Editing a helical minibinder against a thioredoxin family protein

The starting design was a 65-residue minibinder that laid its first two helices against a thioredoxin family protein from a Betaproteobacteria bacterium.

Target sequence: MPRRSSLNSQASTTSPAMPATACIESAMVVVSCLCAEWCDTCVDYRPGFLALAQKFPDAQFRWIDIEDQADEVGDLEVENFPTIRVTRGSEVLFHGTQLPIHAHLERLLEELFARQGK

Starting binder: QRKYSRKQIIKMIKRIVKFIKKKIRNGNNPNSPPIRRMIRRFARRFDPRGLAEEAYRIFRRIFYN

A model of the two together, with the target as the first chain:
């Protein structure tokens, strides 16, 4: 893989492997599914959710059980399952209940990555 | 070995009770198979450690209050 180089140092470097903004986008997108083991929909949804990560290698996919990872859920409202939360650093790109259909999540992520330049 | 403290059990129960009560307010039958299955799967988290009876007792106190 080609090494990335910073362009901000002298304003005129040769070809950028990655601009500074591109480095930010690749490191920070986290796709979380908030679910519970006691919910059948969650049990059925989990394998395809985790498998979808292969199509989005620049994002981190996380399965968040509201019982086992309660500290991570905090005060978030989880009204139904699955609840999808997509963040970049402290910025929330999406939070909401989704139908348990992996193609819908894939489409959502494609749209979100297009808006973020990836 | 005890997997969950009593405080953790209470927090877990409060969460699932809140979820069940919301589903009932939205028209789901409280005795329906999906809700019964949900409760059973929740209780299974406690069975390997002998905590199921304690969890059920706490659940009933919270659910009916």
């Amino acid at each position: 893989m080609p090494r990335r180089s910073s362009l901000n140092s002298q304003a005129s470097t040769t070809s950028p492997a990655m601009p500074a903004t591109a480095c930010i986008e690749s490191a920070m997108v986290v796709v979380s599914c908030l679910c519970a083991e006691w919910c059948d929909t969650c049990v059925d949804y989990r394998p395809g959710f985790l498998a979808l990560a292969q199509k989005f290698p620049d994002a981190q996919f996380r399965w968040i059980d509201i019982e086992d990872q309660a500290d991570e859920v905090g005060d978030l409202e989880v009204e139904n399952f699955p609840t999808i939360r997509v963040t970049r650093g402290s910025e929330v790109l999406f939070h909401g209940t989704q139908l348990p259909i992996h193609a819908h999540l894939e489409r959502l992520l494609e749209e979100l990555f297009a808006r973020q330049g990836k | 070995q005890r997997k969950y403290s009593r405080k953790q059990i209470i927090k877990m129960i409060k969460r699932i009770v809140k979820f069940i009560k919301k589903k009932i307010r939205n028209g789901n039958n409280p005795n329906s198979p999906p809700i019964r299955r949900m409760i059973r799967r929740f209780a299974r988290r406690f069975d390997p450690r002998g905590l199921a009876e304690e969890a059920y007792r706490i659940f009933r106190r919270i659910f009916y209050n």

The site consisted mostly of loops, with the target's W38 set among acidic residues. The binder's I16 and F19 in helix 1, and M38, R41 and F42 in helix 2, gathered around that tryptophan. Basic side chains made salt bridges nearby: binder R15 to target E67, K22 to target E79, R37 and R41 to target D40, and R45 to target E37 and D68.

All structures and outcomes here are model predictions, untested by experiment. Each step edited the best binder so far, which I call the reference.

1. D47I was likely neutral for binding relative to the reference. Neither the acid nor the isoleucine at this helix 2 position held a lasting contact with the target. Elsewhere, binder K11 gained a hydrogen bond to the backbone of target G74, while binder R15 lost its salt bridge to target E67. The starting design remained the reference.

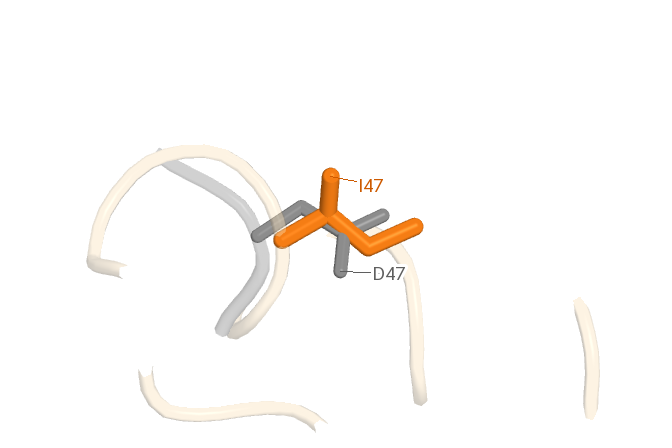
D47I, with the old binder laid onto the new pose and no target residue near enough to draw; close-ups show old side chains in gray, new ones in orange and target residues in blue. Only one of the repeated predictions is pictured each time, with dashes for its possible hydrogen bonds; some don't hold up in repeat predictions, and the text doesn't count them.

2. For F42M/R45N, the predicted result was a large loss of binding. Binder F42 had rested against target W38, and R45 had paired with target E37 and D68. The variant could not be placed reliably on the target. Giving up an aromatic ring and a positive charge plausibly suited this site poorly, though the two effects could not be separated.

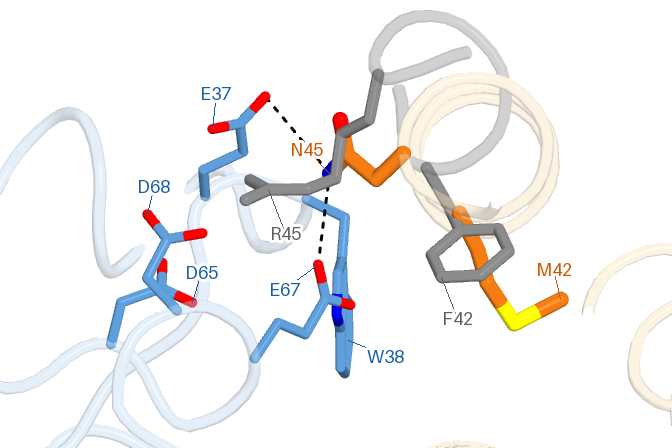
R45N and F42M beside target E37, W38, D65, E67 and D68.

3. The F19H/F42I/R45I variant was one to drop, as it was predicted to bind worse. Binder F19 had lain against target W38, N80 and F81, and no dependable pose showed what the replacements did. Isoleucine offers neither the flat ring of F42 nor the charge of R45, which may have mattered, but no single edit could be blamed.

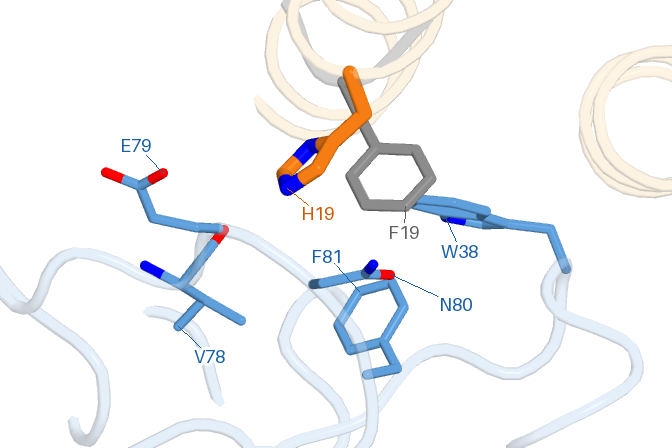
F19H laid onto the earlier pose, with target W38, V78, E79, N80 and F81.

4. I16L/K18R/R41M was likely very detrimental to binding. Binder I16 and R41 had both touched target W38, while K18 had no regular partner. The model settled on no clear arrangement. Methionine keeps a long side chain but cannot reproduce the salt bridge from R41 to target D40, which was one possible cost.

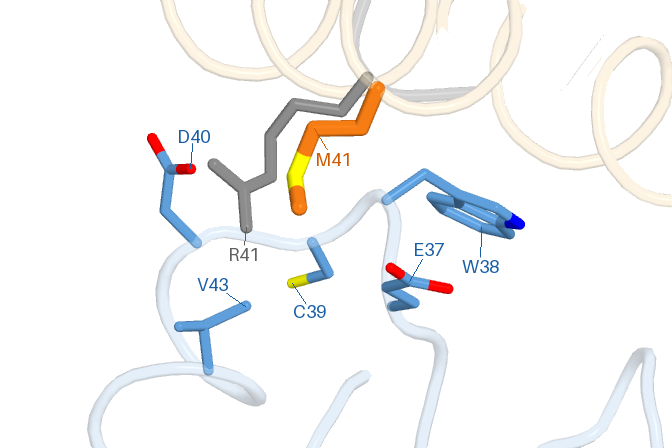
R41M overlaid on the earlier pose, with target E37, W38, C39, D40 and V43.

5. For F19H alone, modelled binding showed a gain, and the variant became the reference. Histidine kept the contacts with target W38 and F81 and hydrogen-bonded to target N80, suggesting that a polar ring suited this edge of the aromatic patch. The pose also shifted: binder Y4 reached target A70 and the backbone of E67, and binder R15 exchanged its salt bridge to target E67 for a hydrogen bond to the backbone of target V78. In hindsight, the loss in step 3 probably involved the isoleucines.

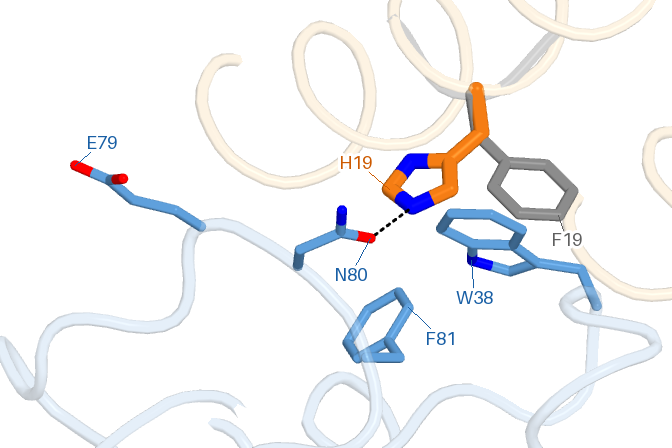
F19H with target W38, E79, N80 and F81, the old binder laid onto the new pose.

6. K3R/M12R/R15F was dropped, with far worse predicted binding. Binder K3 had no stable contact, M12 had leaned on target E67, and R15 had lain along target W38 and I66 while bonding to the V78 backbone. No trustworthy pose emerged. A phenylalanine side chain cannot donate that hydrogen bond, although the other edits may also have contributed.

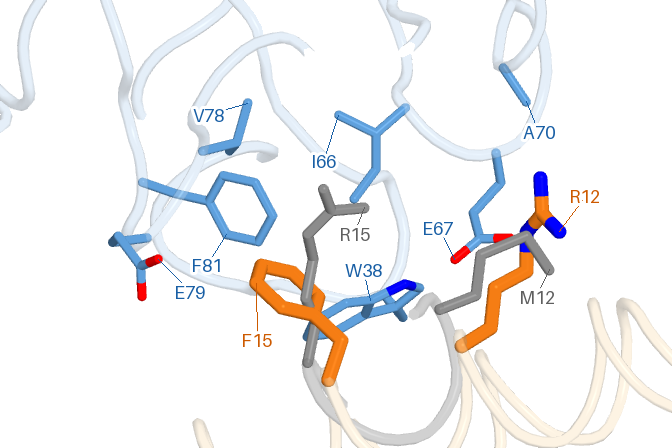
R15F and M12R with target W38, I66, E67, A70, V78, E79 and F81.

7. M38Q/R45K was likely beneficial for binding and was carried forward. Binder M38 had simply touched target W38; glutamine kept that contact, reached target D40 and hydrogen-bonded to its backbone. Binder K45 retained salt bridges to target E37, D65 and D68, though not the one to E67, and binder R41 gained a bond to the backbone of target W38. An amide satisfying exposed backbone was an attractive explanation, but neither edit was tried alone.

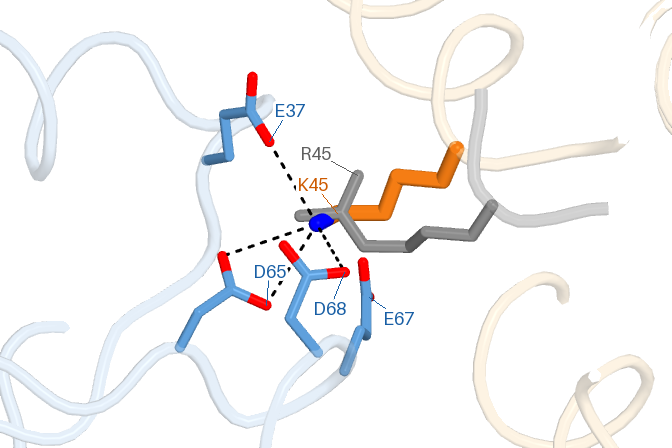
R45K among target E37, D65, E67 and D68.

8. For I16F/K22R, the computed result was a loss of binding against the reference. Binder F16 met target W38 as isoleucine had, and R22 hydrogen-bonded to target N80, which lysine had only grazed. However, binder R15 came away from target F81, and binder Q38 and R41 lost, respectively, their packing and backbone bond with target W38. Those losses may have outweighed the additions, which included a salt bridge from binder K18 to target E79.

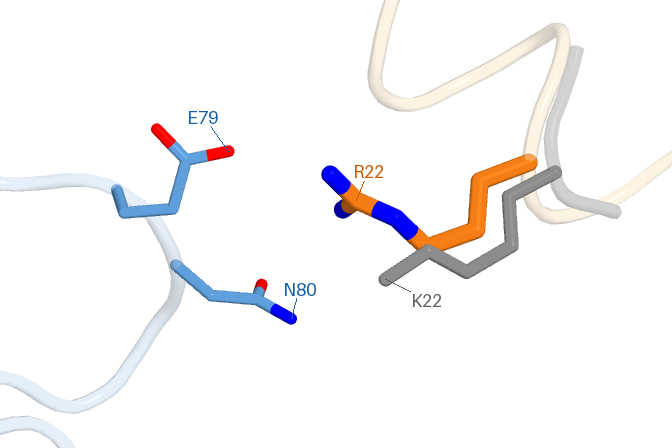
K22R next to target E79 and N80.

9. The I16V/R41K/F42K variant was discarded, since it was expected to bind far worse. All three original side chains had contacted target W38, and the new complex was too uncertain to read. Shortening one, removing the guanidinium of another and putting a charge in place of a ring probably disrupted the tryptophan's surroundings.

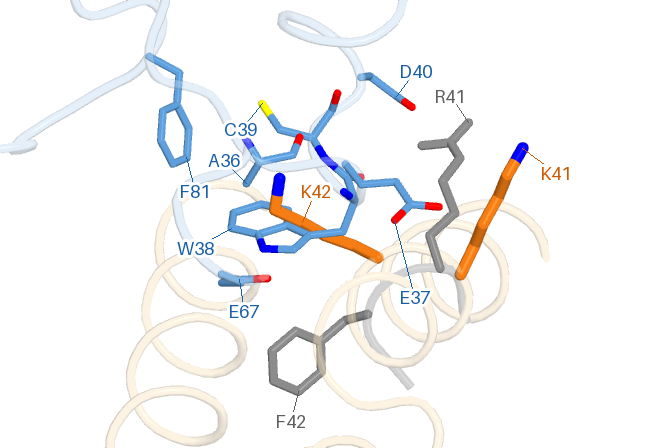
R41K and F42K laid onto the earlier pose, with target A36, E37, W38, C39, D40, E67 and F81.

10. Y4F/H19N/K45E was likely to harm binding severely. Binder Y4 had hydrogen-bonded to target D68, H19 had touched target W38, and K45 had paired with target E37, D65 and D68. With no reliable pose, repulsion between E45 and those acids was only an inference, and the hydroxyl at 4 and ring at 19 had gone too.

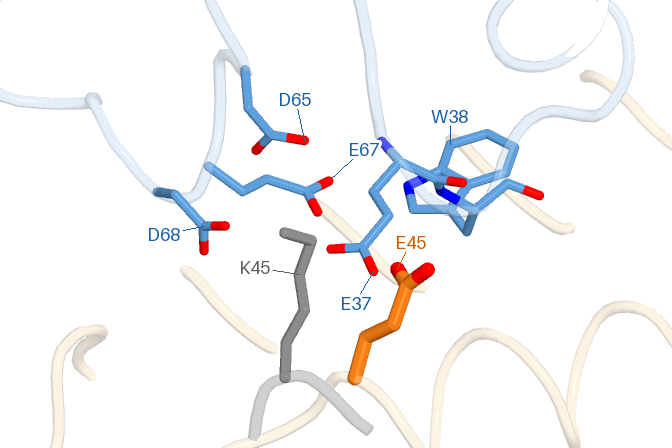
K45E overlaid on the earlier pose, with target E37, W38, D65, E67 and D68.

11. For R41Y, predicted binding fell far below the reference. This edit alone left the binder without a convincing placement. Arginine had lain against target W38, bonded to its backbone and formed a salt bridge with target D40. A rigid, uncharged ring apparently could not supply that combination of reach and charge.

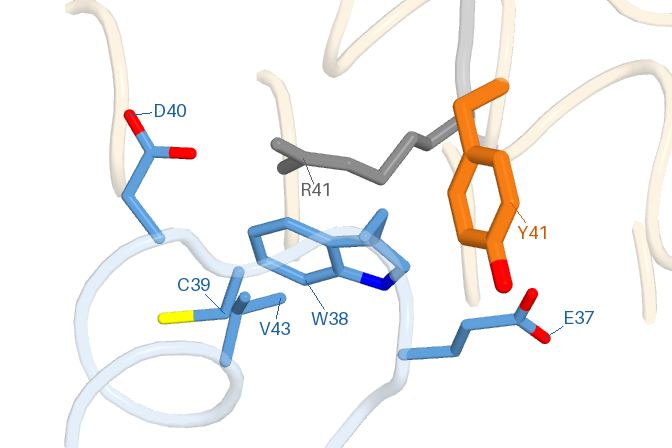
R41Y laid onto the earlier pose, with target E37, W38, C39, D40 and V43.

12. The I16F/K18R/L51Q variant was a keeper, predicted to bind better, and became the reference. Binder F16 stayed against target W38, R18 just brushed target E79, and Q51 in helix 3 had no regular partner. Binder Q8 gained a hydrogen bond to the backbone of target E67, and binder R15 picked up contact with target W38 as binder Q38 lost it. Because I16F had also appeared in the losing step 8, the larger ring could not simply take the credit.

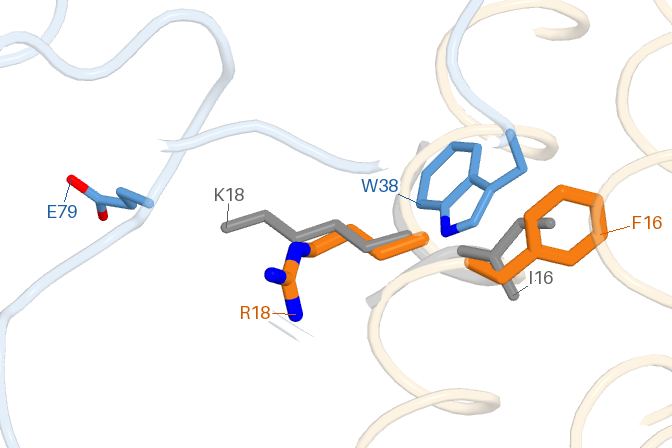
I16F and K18R with target W38 and E79.

13. K22L/Q38L/F42M was likely strongly detrimental relative to the reference. Binder L38 lost glutamine's hold on target D40 and only skimmed target W38. Binder M42 still met that tryptophan, and position 22 remained marginal to target N80. Binder R15 also lost its packing against target W38 and F81. The result fitted a need for a polar group at binder position 38, a ring at 42, or both.

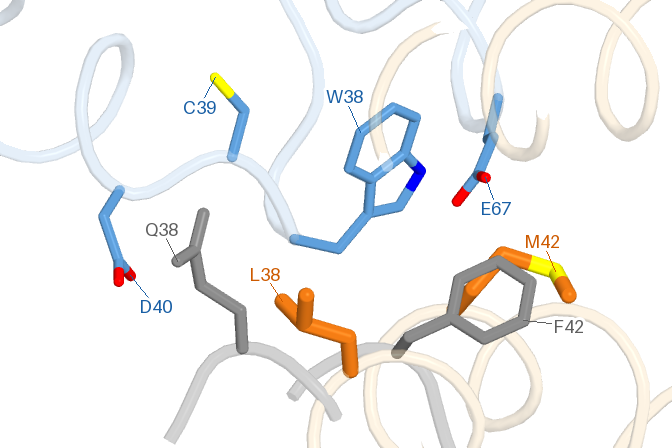
Q38L and F42M with target W38, C39, D40 and E67.

14. For I39L, computed binding was on a par with the reference, which stayed as it was. Although next to binder Q38 in helix 2, neither isomer engaged the target consistently, so this conservative swap probably left the binding face much the same.

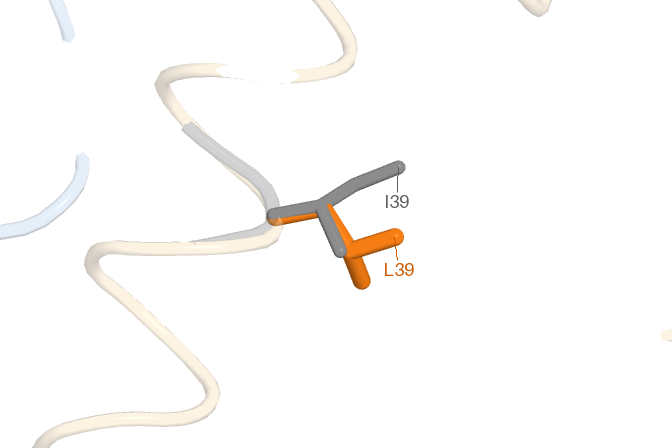
I39L, with no target residue close enough to draw.

15. The N29A/P33E/P48V variant was kept as the new reference, with better predicted binding. Position 29 sat in a binder loop and the other two in helix 2, and none held a target contact before or after. The interface gained only some packing of binder R37 against target D40, so contacts explained little. Replacing prolines may have steadied the helix, but that was a guess.

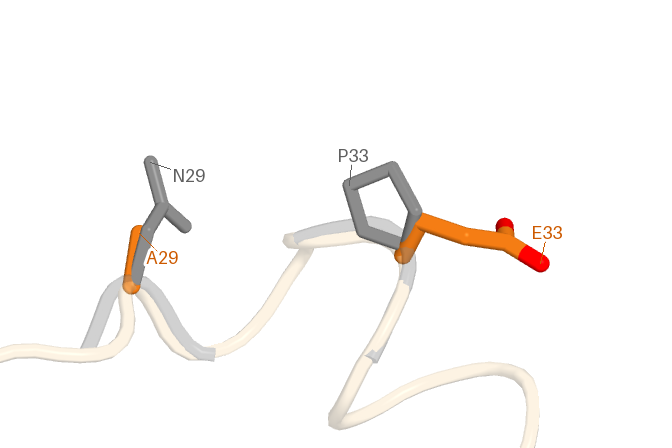
N29A and P33E, with no target residue within drawing range.

16. R15W/H19F/F42W was likely to weaken binding greatly. Binder R15 had spanned target W38, I66 and F81 and bonded to the V78 backbone, while binder H19 and F42 flanked the same tryptophan. The variant found no well-defined pose. Bulkier rings may have crowded the site, and the edits also reversed the favorable change of step 5.

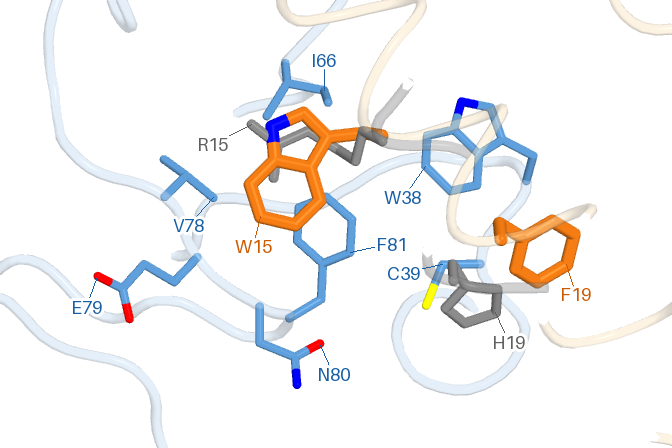
R15W and H19F with target W38, C39, I66, V78, E79, N80 and F81.

17. For R2K, the binding prediction was parity, and the edit was not carried forward. This loop position near the binder's N-terminus kept its positive charge and had no persistent target partner with either side chain.

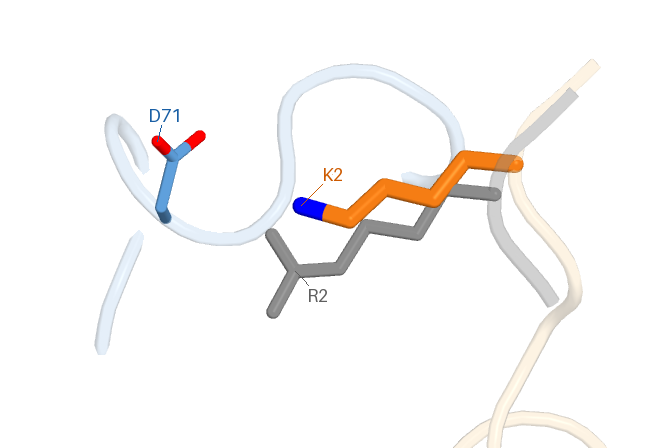
R2K with target D71.

18. The R41K variant was a drop, modelled to bind worse. Lysine still touched target W38 but missed the salt bridge to target D40. That aspartate also lost its packing with binder R37 and a hydrogen bond from binder Q38. Charge alone therefore seemed insufficient, and arginine's longer reach and broad guanidinium probably helped organize this corner.

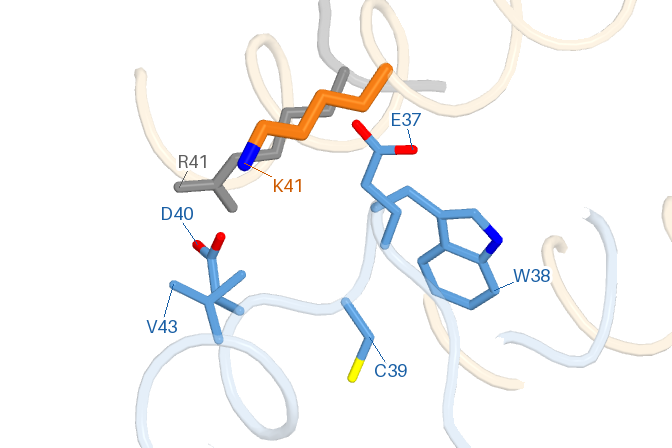
R41K with target E37, W38, C39, D40 and V43.

19. R15A/F42A/K45E was likely highly detrimental to binding. Binder A15 kept only the contact with target F81, A42 offered target W38 a much smaller surface, and E45 put a negative charge close to target E37 and D68, where lysine had made salt bridges. New contacts, including binder K7 with target D75, apparently did not compensate. Repulsion and lost packing were both plausible causes.

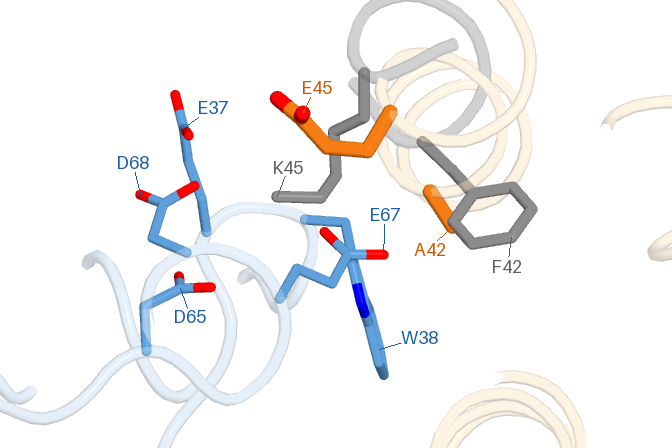
K45E and F42A with target E37, W38, D65, E67 and D68.

The best design overall came from step 15 and was predicted to bind far better than the start. It carried I16F/K18R/F19H/N29A/P33E/M38Q/R45K/P48V/L51Q.

Final binder: QRKYSRKQIIKMIKRFVRHIKKKIRNGNAPNSEPIRRQIRRFARKFDVRGQAEEAYRIFRRIFYN

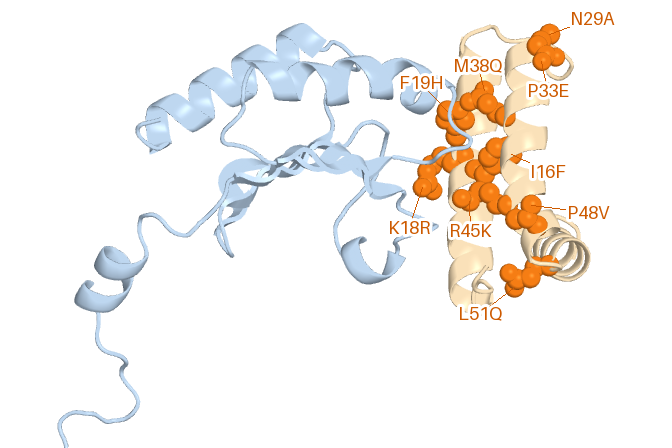
The final complex, with the target in pale blue, the binder in pale orange and side chains that differ from the start as orange spheres.

The predictions favored a binder that enclosed target W38 and met the surrounding acids with positive or polar groups. Binder R15, F16, H19, R41 and F42 formed the enclosure. The clearest evidence came from single edits: histidine outperformed phenylalanine at 19, and arginine outperformed both lysine and tyrosine at 41. Every variant that replaced R15 or F42 lost ground, which supported keeping arginine and phenylalanine there, though those edits always had company.

Around that core, the models favored a hydrogen-bonding side chain such as glutamine at binder position 38, joining R37 and R41 at target D40, and a positive residue at 45 facing target E37, D65, E67 and D68. Binder Y4 and R49 added contacts with target D68, as Q8 and M12 did with target E67. The changes to avoid, on these predictions, were an acidic or uncharged residue at binder position 45, leucine at 38, and stripping down or broadly enlarging the side chains around the target's tryptophan.